Q: The target is a helix-turn-helix transcriptional regulator: MTEGPARNGNLLGSFIRAQRQMANLSLRELSALTEISNPYLSQIERGLSEPSARVLKSIAQALNLSAEALFAQAGLMPESPPRDDNSTETAIRTDSRLSESQKLALLAVYRSYVAAGDHRDNDGRAEP

The starting design is an 83-residue minibinder: SPAEREARRNVRAIREIRAEVLSLMRRLERRPATRRNEIMFSFLRIVYDEISRRLSDPDGAHFSDGEVEFFRFAATQLRRAIQ

Co-folded model of the target and the binder:
């Protein structure tokens, strides 16, 4: 409802959620339109992940919003959750410089390493 | 200093945005409680509460240019949606 839990700490994420809901889109539908995973979109809306510029552009396009306005705020919001580590699969899937086969190969390798657990000691360290 | 003048300008802009958000909330209260109107009111309340929290910061209110742009953009989108 409109009780205190509706405030999840990131105004950008709350704005995205409100715009999606007013457009009558489920997270699954927005995921399909943007090719961003449902769990990652949920994290963005809850303020648990800060989206990259590519991810923000995709969301803005799907919701008919100005990408420039969202870019201006994303890096300047008071809460700046860890980045890139939580968005690695999305970054690979949305990279316009990669072919579809290259994306699939990178995703397969990335998921293999994450599942092995060797990479966990470096989580939160990834930077652009 | 130029930085202090910019900071005061941004606080003034934010106060104006908060006043607009409150006006929009009052307009929505006069409308039917549709799901759409409830969603808009809920986000307007989140914006109002966050601005109010930041303006009450004991270390002094401070808003970046990007924050002003975002709050203005958000209020503008909701005003258009209410019309």
């Amino acid at each position: 409802m409109t009780e205190g839990p509706a405030r999840n700490g990131n105004l950008l994420g709350s704005f995205i959620r409100a715009q999606r809901q007013m457009a009558n889109l489920s997270l699954r539908e927005l995921s399909a339109l943007t090719e961003i995973s449902n769990p990652y979109l949920s994290q963005i809306e809850r303020g648990l992940s800060e989206p990259s510029a590519r991810v923000l552009k995709s969301i803005a396009q799907a919701l008919n919003l100005s990408a420039e306005a969202l870019f201006a705020q994303a890096g300047l919001m008071p809460e700046s959750p860890p980045r890139d580590d939580n968005s690695t699969e999305t970054a690979i899937r949305t990279d316009s410089r990669l072919s579809e086969s290259q994306k699939l190969a990178l995703l397969a390798v990335y998921r293999s390493y994450v599942a092995a657990g060797d990479h966990r000691d470096n989580d939160g360290r990834a930077e652009p | 200093s130029p930085a202090e003048r910019e900071a005061r300008r941004n606080v003034r802009a934010i106060r104006e945005i908060r006043a607009e958000v409150l006006s929009l909330m009052r307009r929505l209260e006069r409308r039917p409680a549709t799901r759409r109107n409830e969603i808009m009111f809920s986000f307007l309340r989140i914006v109002y509460d966050e601005i109010s929290r930041r303006l009450s910061d004991p270390d002094g209110a401070h808003f970046s240019d990007g924050e002003v742009e975002f709050f203005r953009f958000a209020a503008t989108q909701l005003r258009r949606a209410i019309q």

How does it sit?

A: Its second and third helices face the target. From helix 2, Ile39, Met40 and Phe43 cover the target's Ser14, Phe15, Ala18, Gln21 and Met22, while Ile46 meets target Arg7. From helix 3, Phe70 and Phe73 flank target Phe15. All structures and binding effects here come from computed models rather than measurements.

Q: Rate Glu50 to Phe plus Phe71 to Asp as positive, negative, or null for affinity.

A: Null, most likely. Both original residues rest on target Leu11. The variant takes a different pose, with Phe50 against target Tyr113, Ala116 and Gly117, and Asp71 hydrogen-bonded to that tyrosine. This brings no advantage, so the start remains the incumbent, the best design so far and the base for the next trial.

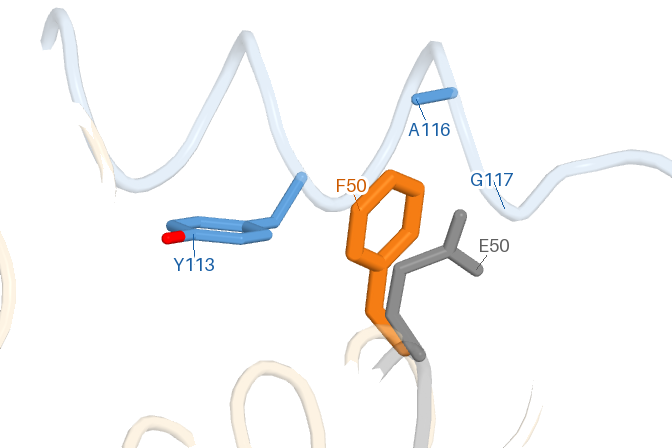
Glu50 to Phe, with the old binder laid onto the new pose, shows the old side chain gray, the new orange, and target Tyr113, Ala116 and Gly117 blue. In every panel, a dashed line is a polar contact in that particular model; the discussion ignores those that don't recur across predictions.

Q: Does Glu67 to Phe cost us anything in binding?

A: Yes, predicted binding drops sharply, and the variant cannot be placed reliably. Glu67 has no stable target contact, so contacts don't explain the loss.

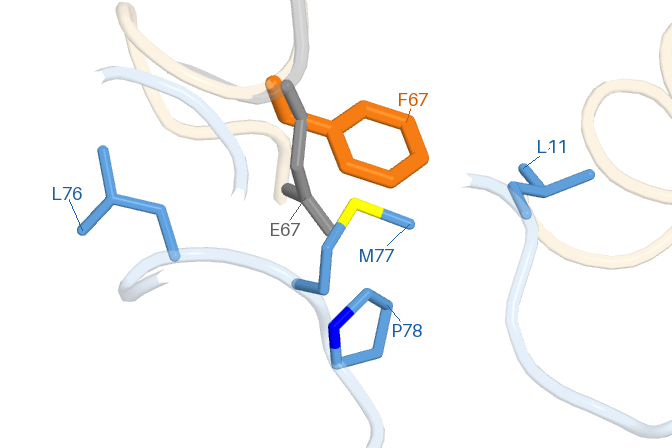
Glu67 to Phe is overlaid on the earlier pose near target Leu11, Leu76 and Met77.

Q: What happens to affinity when Glu50 to Val and Glu69 to Tyr are introduced?

A: Predicted affinity falls steeply. In the incumbent, Glu50 lies against target Leu11 and Glu69 grazes target Ala72. The variant finds no dependable pose, and neither edit can be blamed alone.

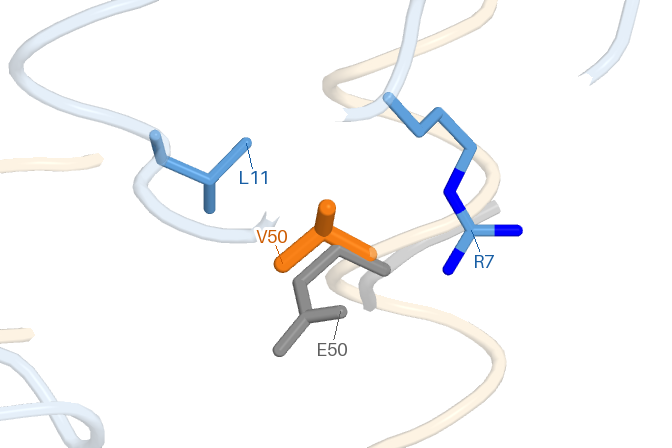
Glu50 to Val is overlaid on the earlier pose near target Arg7 and Leu11.

Q: How would you rate Phe43 to Pro with Phe70 to Tyr?

A: Strongly negative, most likely. Phe43 covers target Ser14, Phe15 and Ala18, and Phe70 nestles among target Leu11, Leu12, Phe15 and Gln73. No convincing complex remains. Proline may disrupt helix 2, or the added hydroxyl may suit those greasy surroundings poorly.

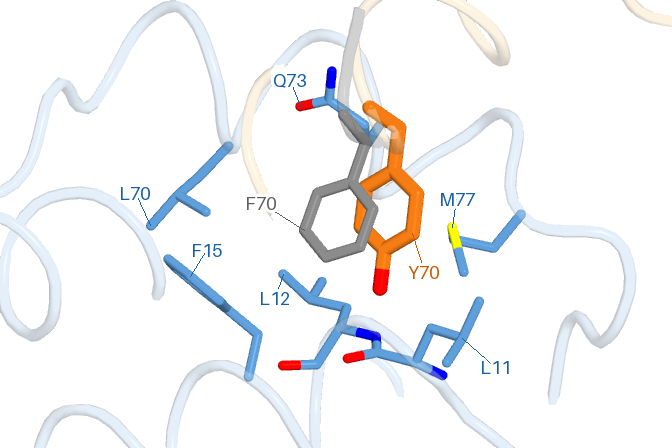
Phe70 to Tyr is overlaid on the earlier pose among target Leu11, Leu12, Phe15 and Gln73.

Q: Does Phe43 to Glu alone cost us binding?

A: Yes, a large loss is predicted, with no settled pose. A charged carboxylate probably cannot replace a ring lying over the target's nonpolar Phe15 and Ala18.

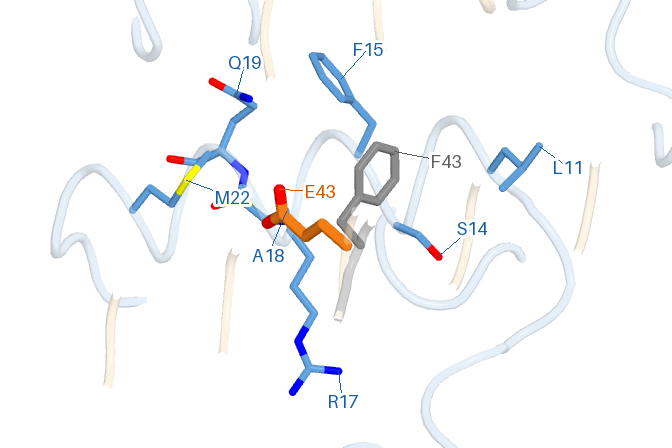
Phe43 to Glu is overlaid on the earlier pose beside target Ser14, Phe15 and Ala18.

Q: What happens to affinity with Ile46 to Glu and Glu69 to Phe?

A: Predicted affinity rises greatly, and this becomes the incumbent. Position 46 trades packing against target Arg7 for a hydrogen bond to target Ser14. Position 69 goes from brushing target Ala72 to lying on target Glu68 and Ala69. The ring plausibly buries more surface and removes repulsion between acids, but the trial cannot apportion credit between the edits.

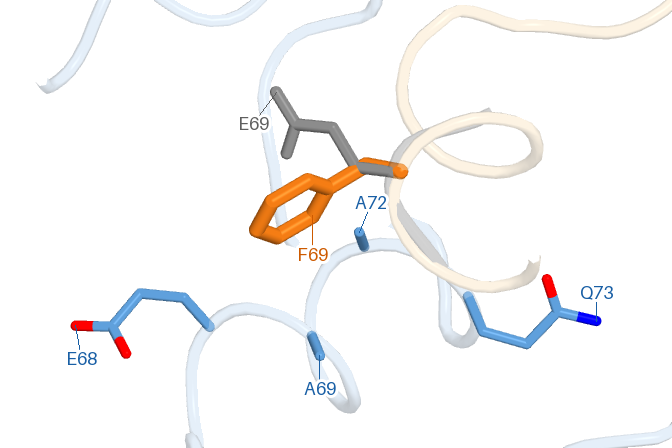
Glu69 to Phe appears with target Glu68, Ala69 and Ala72.

Q: Rate Ile39 to Thr plus Gly66 to Tyr.

A: Very negative, most likely. The pose shifts. Thr39 keeps target Ala18 and Gln21, hydrogen-bonding to the latter, but loses target Met22. Tyr66 presses on target Ala72, which glycine only skimmed. Either lost nonpolar contact or added bulk could be responsible.

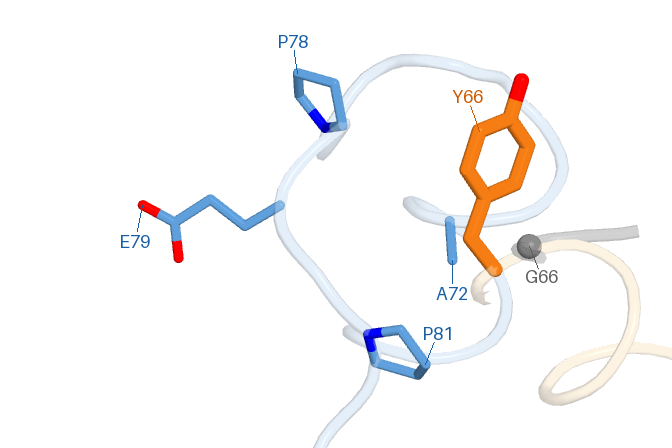
Gly66 to Tyr appears with target Ala72, Pro78 and Glu79.

Q: Does Val47 to Ile cost us anything?

A: Yes, predicted binding is weaker. Valine sits against target Leu11, whereas isoleucine hardly reaches it, and binder Gln77 loses contact with target Phe15. The extra carbon seems to disturb the fit.

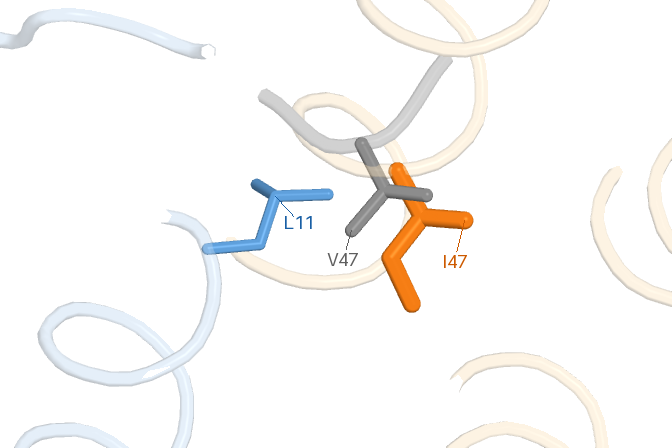
Val47 to Ile appears beside target Leu11.

Q: What happens when Glu46 to Ile and Asp65 to Pro are introduced?

A: Modelled affinity falls a long way. The hydrogen bond to target Ser14 disappears, leaving Ile46 only glancing off that serine and target Leu11. Pro65 grazes target Glu79, where aspartate had no lasting contact. This fits a useful role for Glu46, though proline could also distort helix 3.

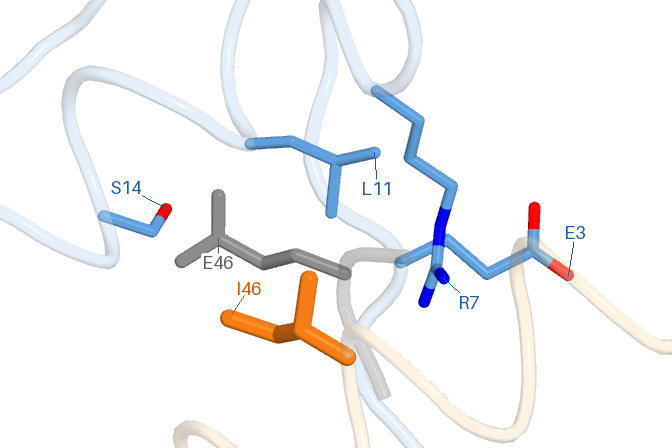
Glu46 to Ile appears with target Arg7, Leu11 and Ser14.

Q: Is Ser42 to Arg positive, negative, or null?

A: Null, most likely. Neither side chain holds on to the target. Binder Glu50 picks up a contact with target Gly9, but the incumbent stays.

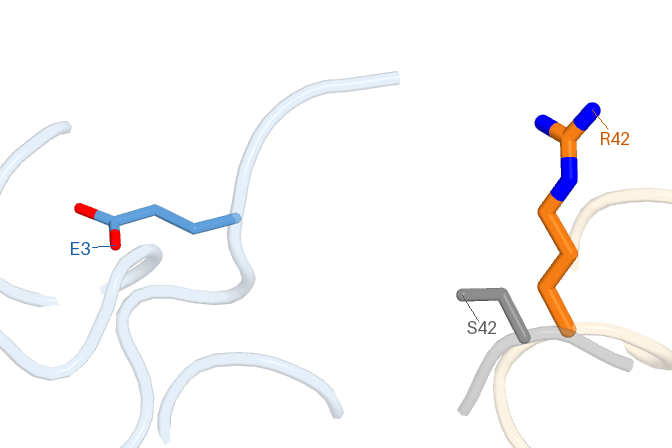
Ser42 to Arg appears with target Glu3.

Q: Does Phe73 to Tyr cost us binding?

A: No, it gains predicted binding and becomes the incumbent. The ring gives up target Leu65 but keeps target Phe15, Ser66 and Ala69, and adds a hydrogen bond to that serine's backbone. The gain probably comes from giving the new hydroxyl a partner while preserving aromatic packing.

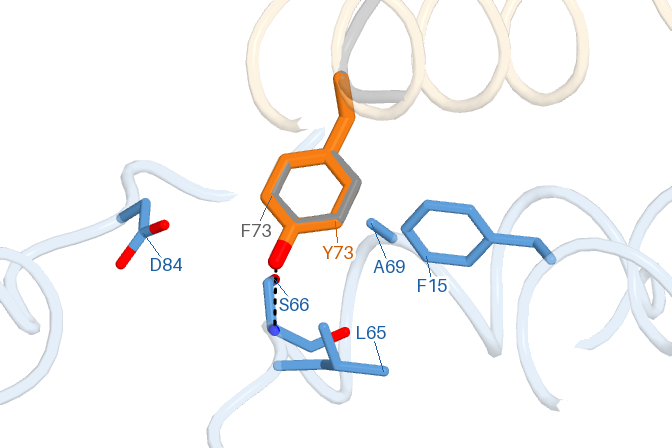
Phe73 to Tyr, with the old binder laid onto the new pose, appears with target Phe15, Leu65, Ser66 and Ala69.

Q: What does Phe71 to Lys do to affinity?

A: Predicted affinity holds steady, and the edit is not kept. Packing against target Leu11 dwindles to light touches on it and target Gln73, while binder Phe43 loses target Ala18. The ring at 71 appears dispensable.

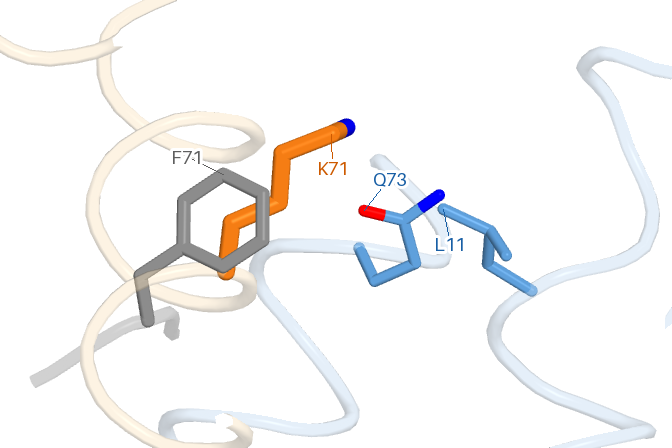
Phe71 to Lys appears with target Leu11 and Gln73.

Q: How does Leu78 to Met rate?

A: Null, most likely. Leucine skims target Phe15, Gln19 and Met22, while methionine settles against the first and last. Closer contact brings no clear benefit, so Leu78 stays.

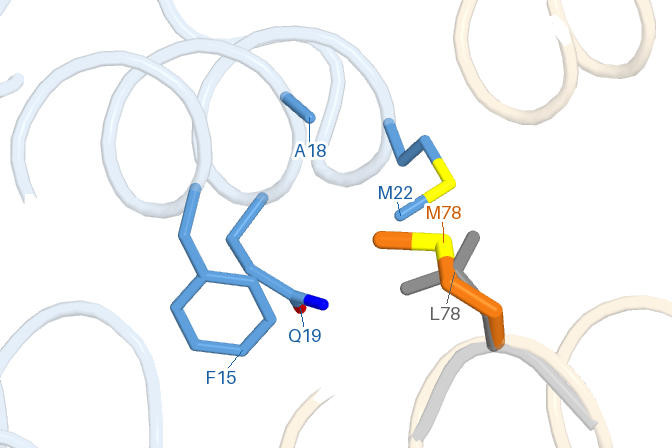
Leu78 to Met, with the old binder laid onto the new pose, appears with target Phe15, Gln19 and Met22.

Q: Is there a binding cost to Glu67 to Tyr?

A: Yes, a heavy one is predicted. Glutamate brushes target Ala72 and Gln73, tyrosine only the latter, and the pose moves. Such faint contacts explain little, but since phenylalanine also fares badly, this position may need its charge or lack room for a ring.

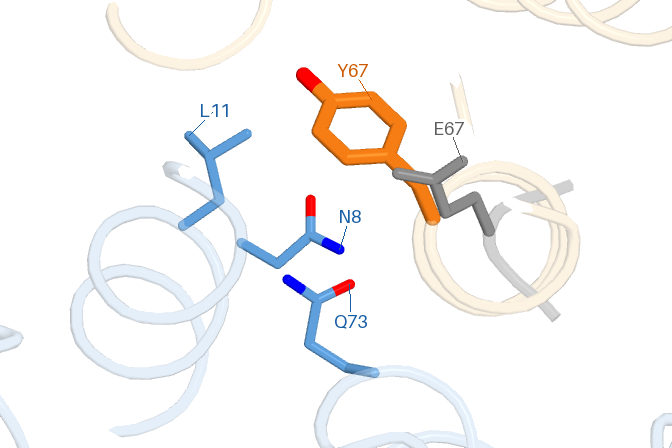
Glu67 to Tyr appears with target Asn8, Leu11 and Gln73.

Q: What happens to affinity with Tyr73 to Met?

A: It is predicted to fall sharply. Methionine still meets target Phe15 and Ala69 but loses both the packing and the hydrogen bond at target Ser66. A flexible chain apparently cannot stand in for the hydroxyl-bearing ring.

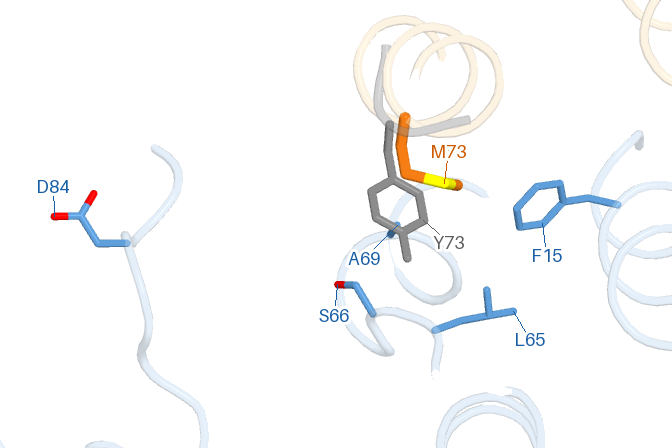
Tyr73 to Met appears with target Phe15, Ser66 and Ala69.

Q: Rate Ile39 to Leu together with Met40 to Ile.

A: Null, most likely, so neither is carried forward. Leu39 keeps target Gln21 and Met22 but loses target Ala18, and position 40 stays on that methionine. Binder Phe43 exchanges target Ala18 for Leu11. This patch seems to tolerate similar hydrophobic shapes.

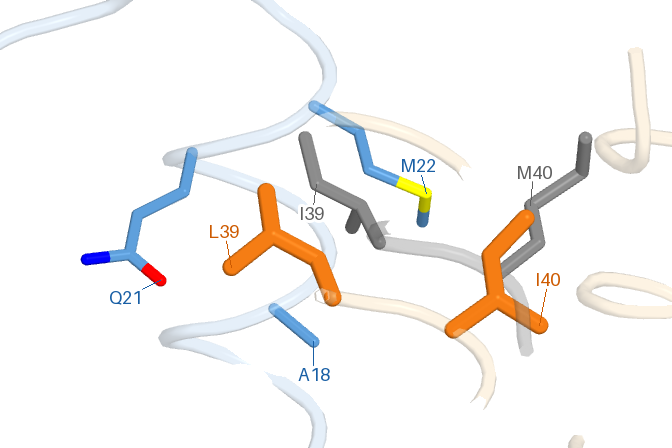
Ile39 to Leu and Met40 to Ile appear with target Ala18, Gln21 and Met22.

Q: Does the binder's Leu22 to Arg cost us anything?

A: No cost; predicted binding holds. This position is on helix 1, and neither residue engages the target. The incumbent is unchanged.

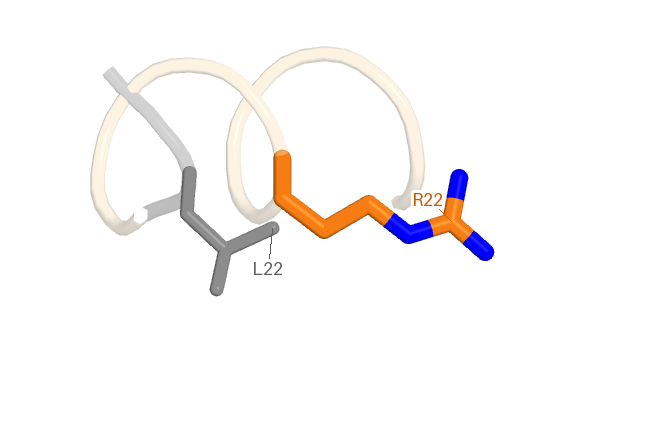
Leu22 to Arg appears with no target residue close enough to draw.

Q: What happens to affinity when Phe43 to Asp is introduced?

A: Expected affinity falls steeply. Without the ring over target Ser14, Phe15 and Ala18, no reliable pose emerges. As with glutamate, an acid seems ill-suited to this largely nonpolar surface.

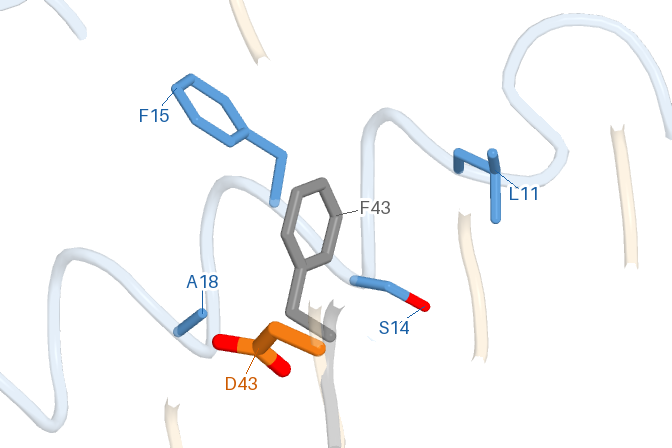
Phe43 to Asp is overlaid on the earlier pose beside target Ser14, Phe15 and Ala18.

Q: Which design is best overall?

A: The one carrying Ile46 to Glu, Glu69 to Phe and Phe73 to Tyr, which has a confidently modelled interface and is predicted to bind far better than the start: SPAEREARRNVRAIREIRAEVLSLMRRLERRPATRRNEIMFSFLREVYDEISRRLSDPDGAHFSDGEVFFFRYAATQLRRAIQ

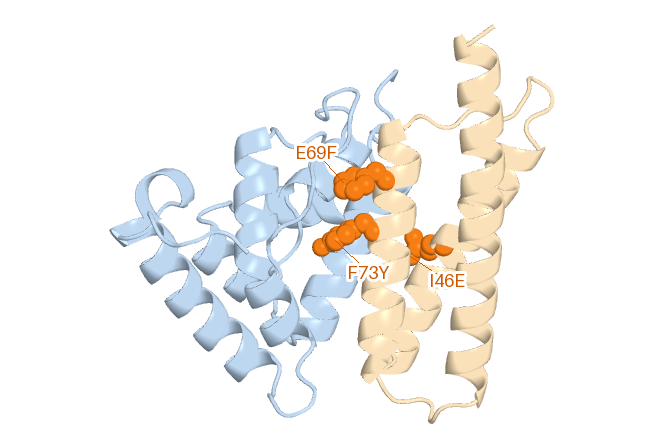
The final complex shows the target pale blue, the binder pale orange, and side chains changed from the start as orange spheres.

Q: What does this target want from a binder?

A: The predictions favor a hydrophobic face over the target's Leu11, Phe15, Ala18 and Met22. On the binder, that means Phe43, a compact Val47, nonpolar chains at 39 and 40, and probably Phe70, though it is never edited alone. Around that core they favor Tyr73, bonded to the backbone of target Ser66, and, as a pair, Glu46 reaching target Ser14 and Phe69 covering target Glu68 and Ala69.

Binder positions 22, 42, 71 and 78 tolerate the replacements tried. The predictions disfavor acids at 43, aromatic rings at 67, isoleucine at 47 and methionine at 73. Helix prolines, Thr39 and Tyr66 are also suspect, though each appears only alongside another edit.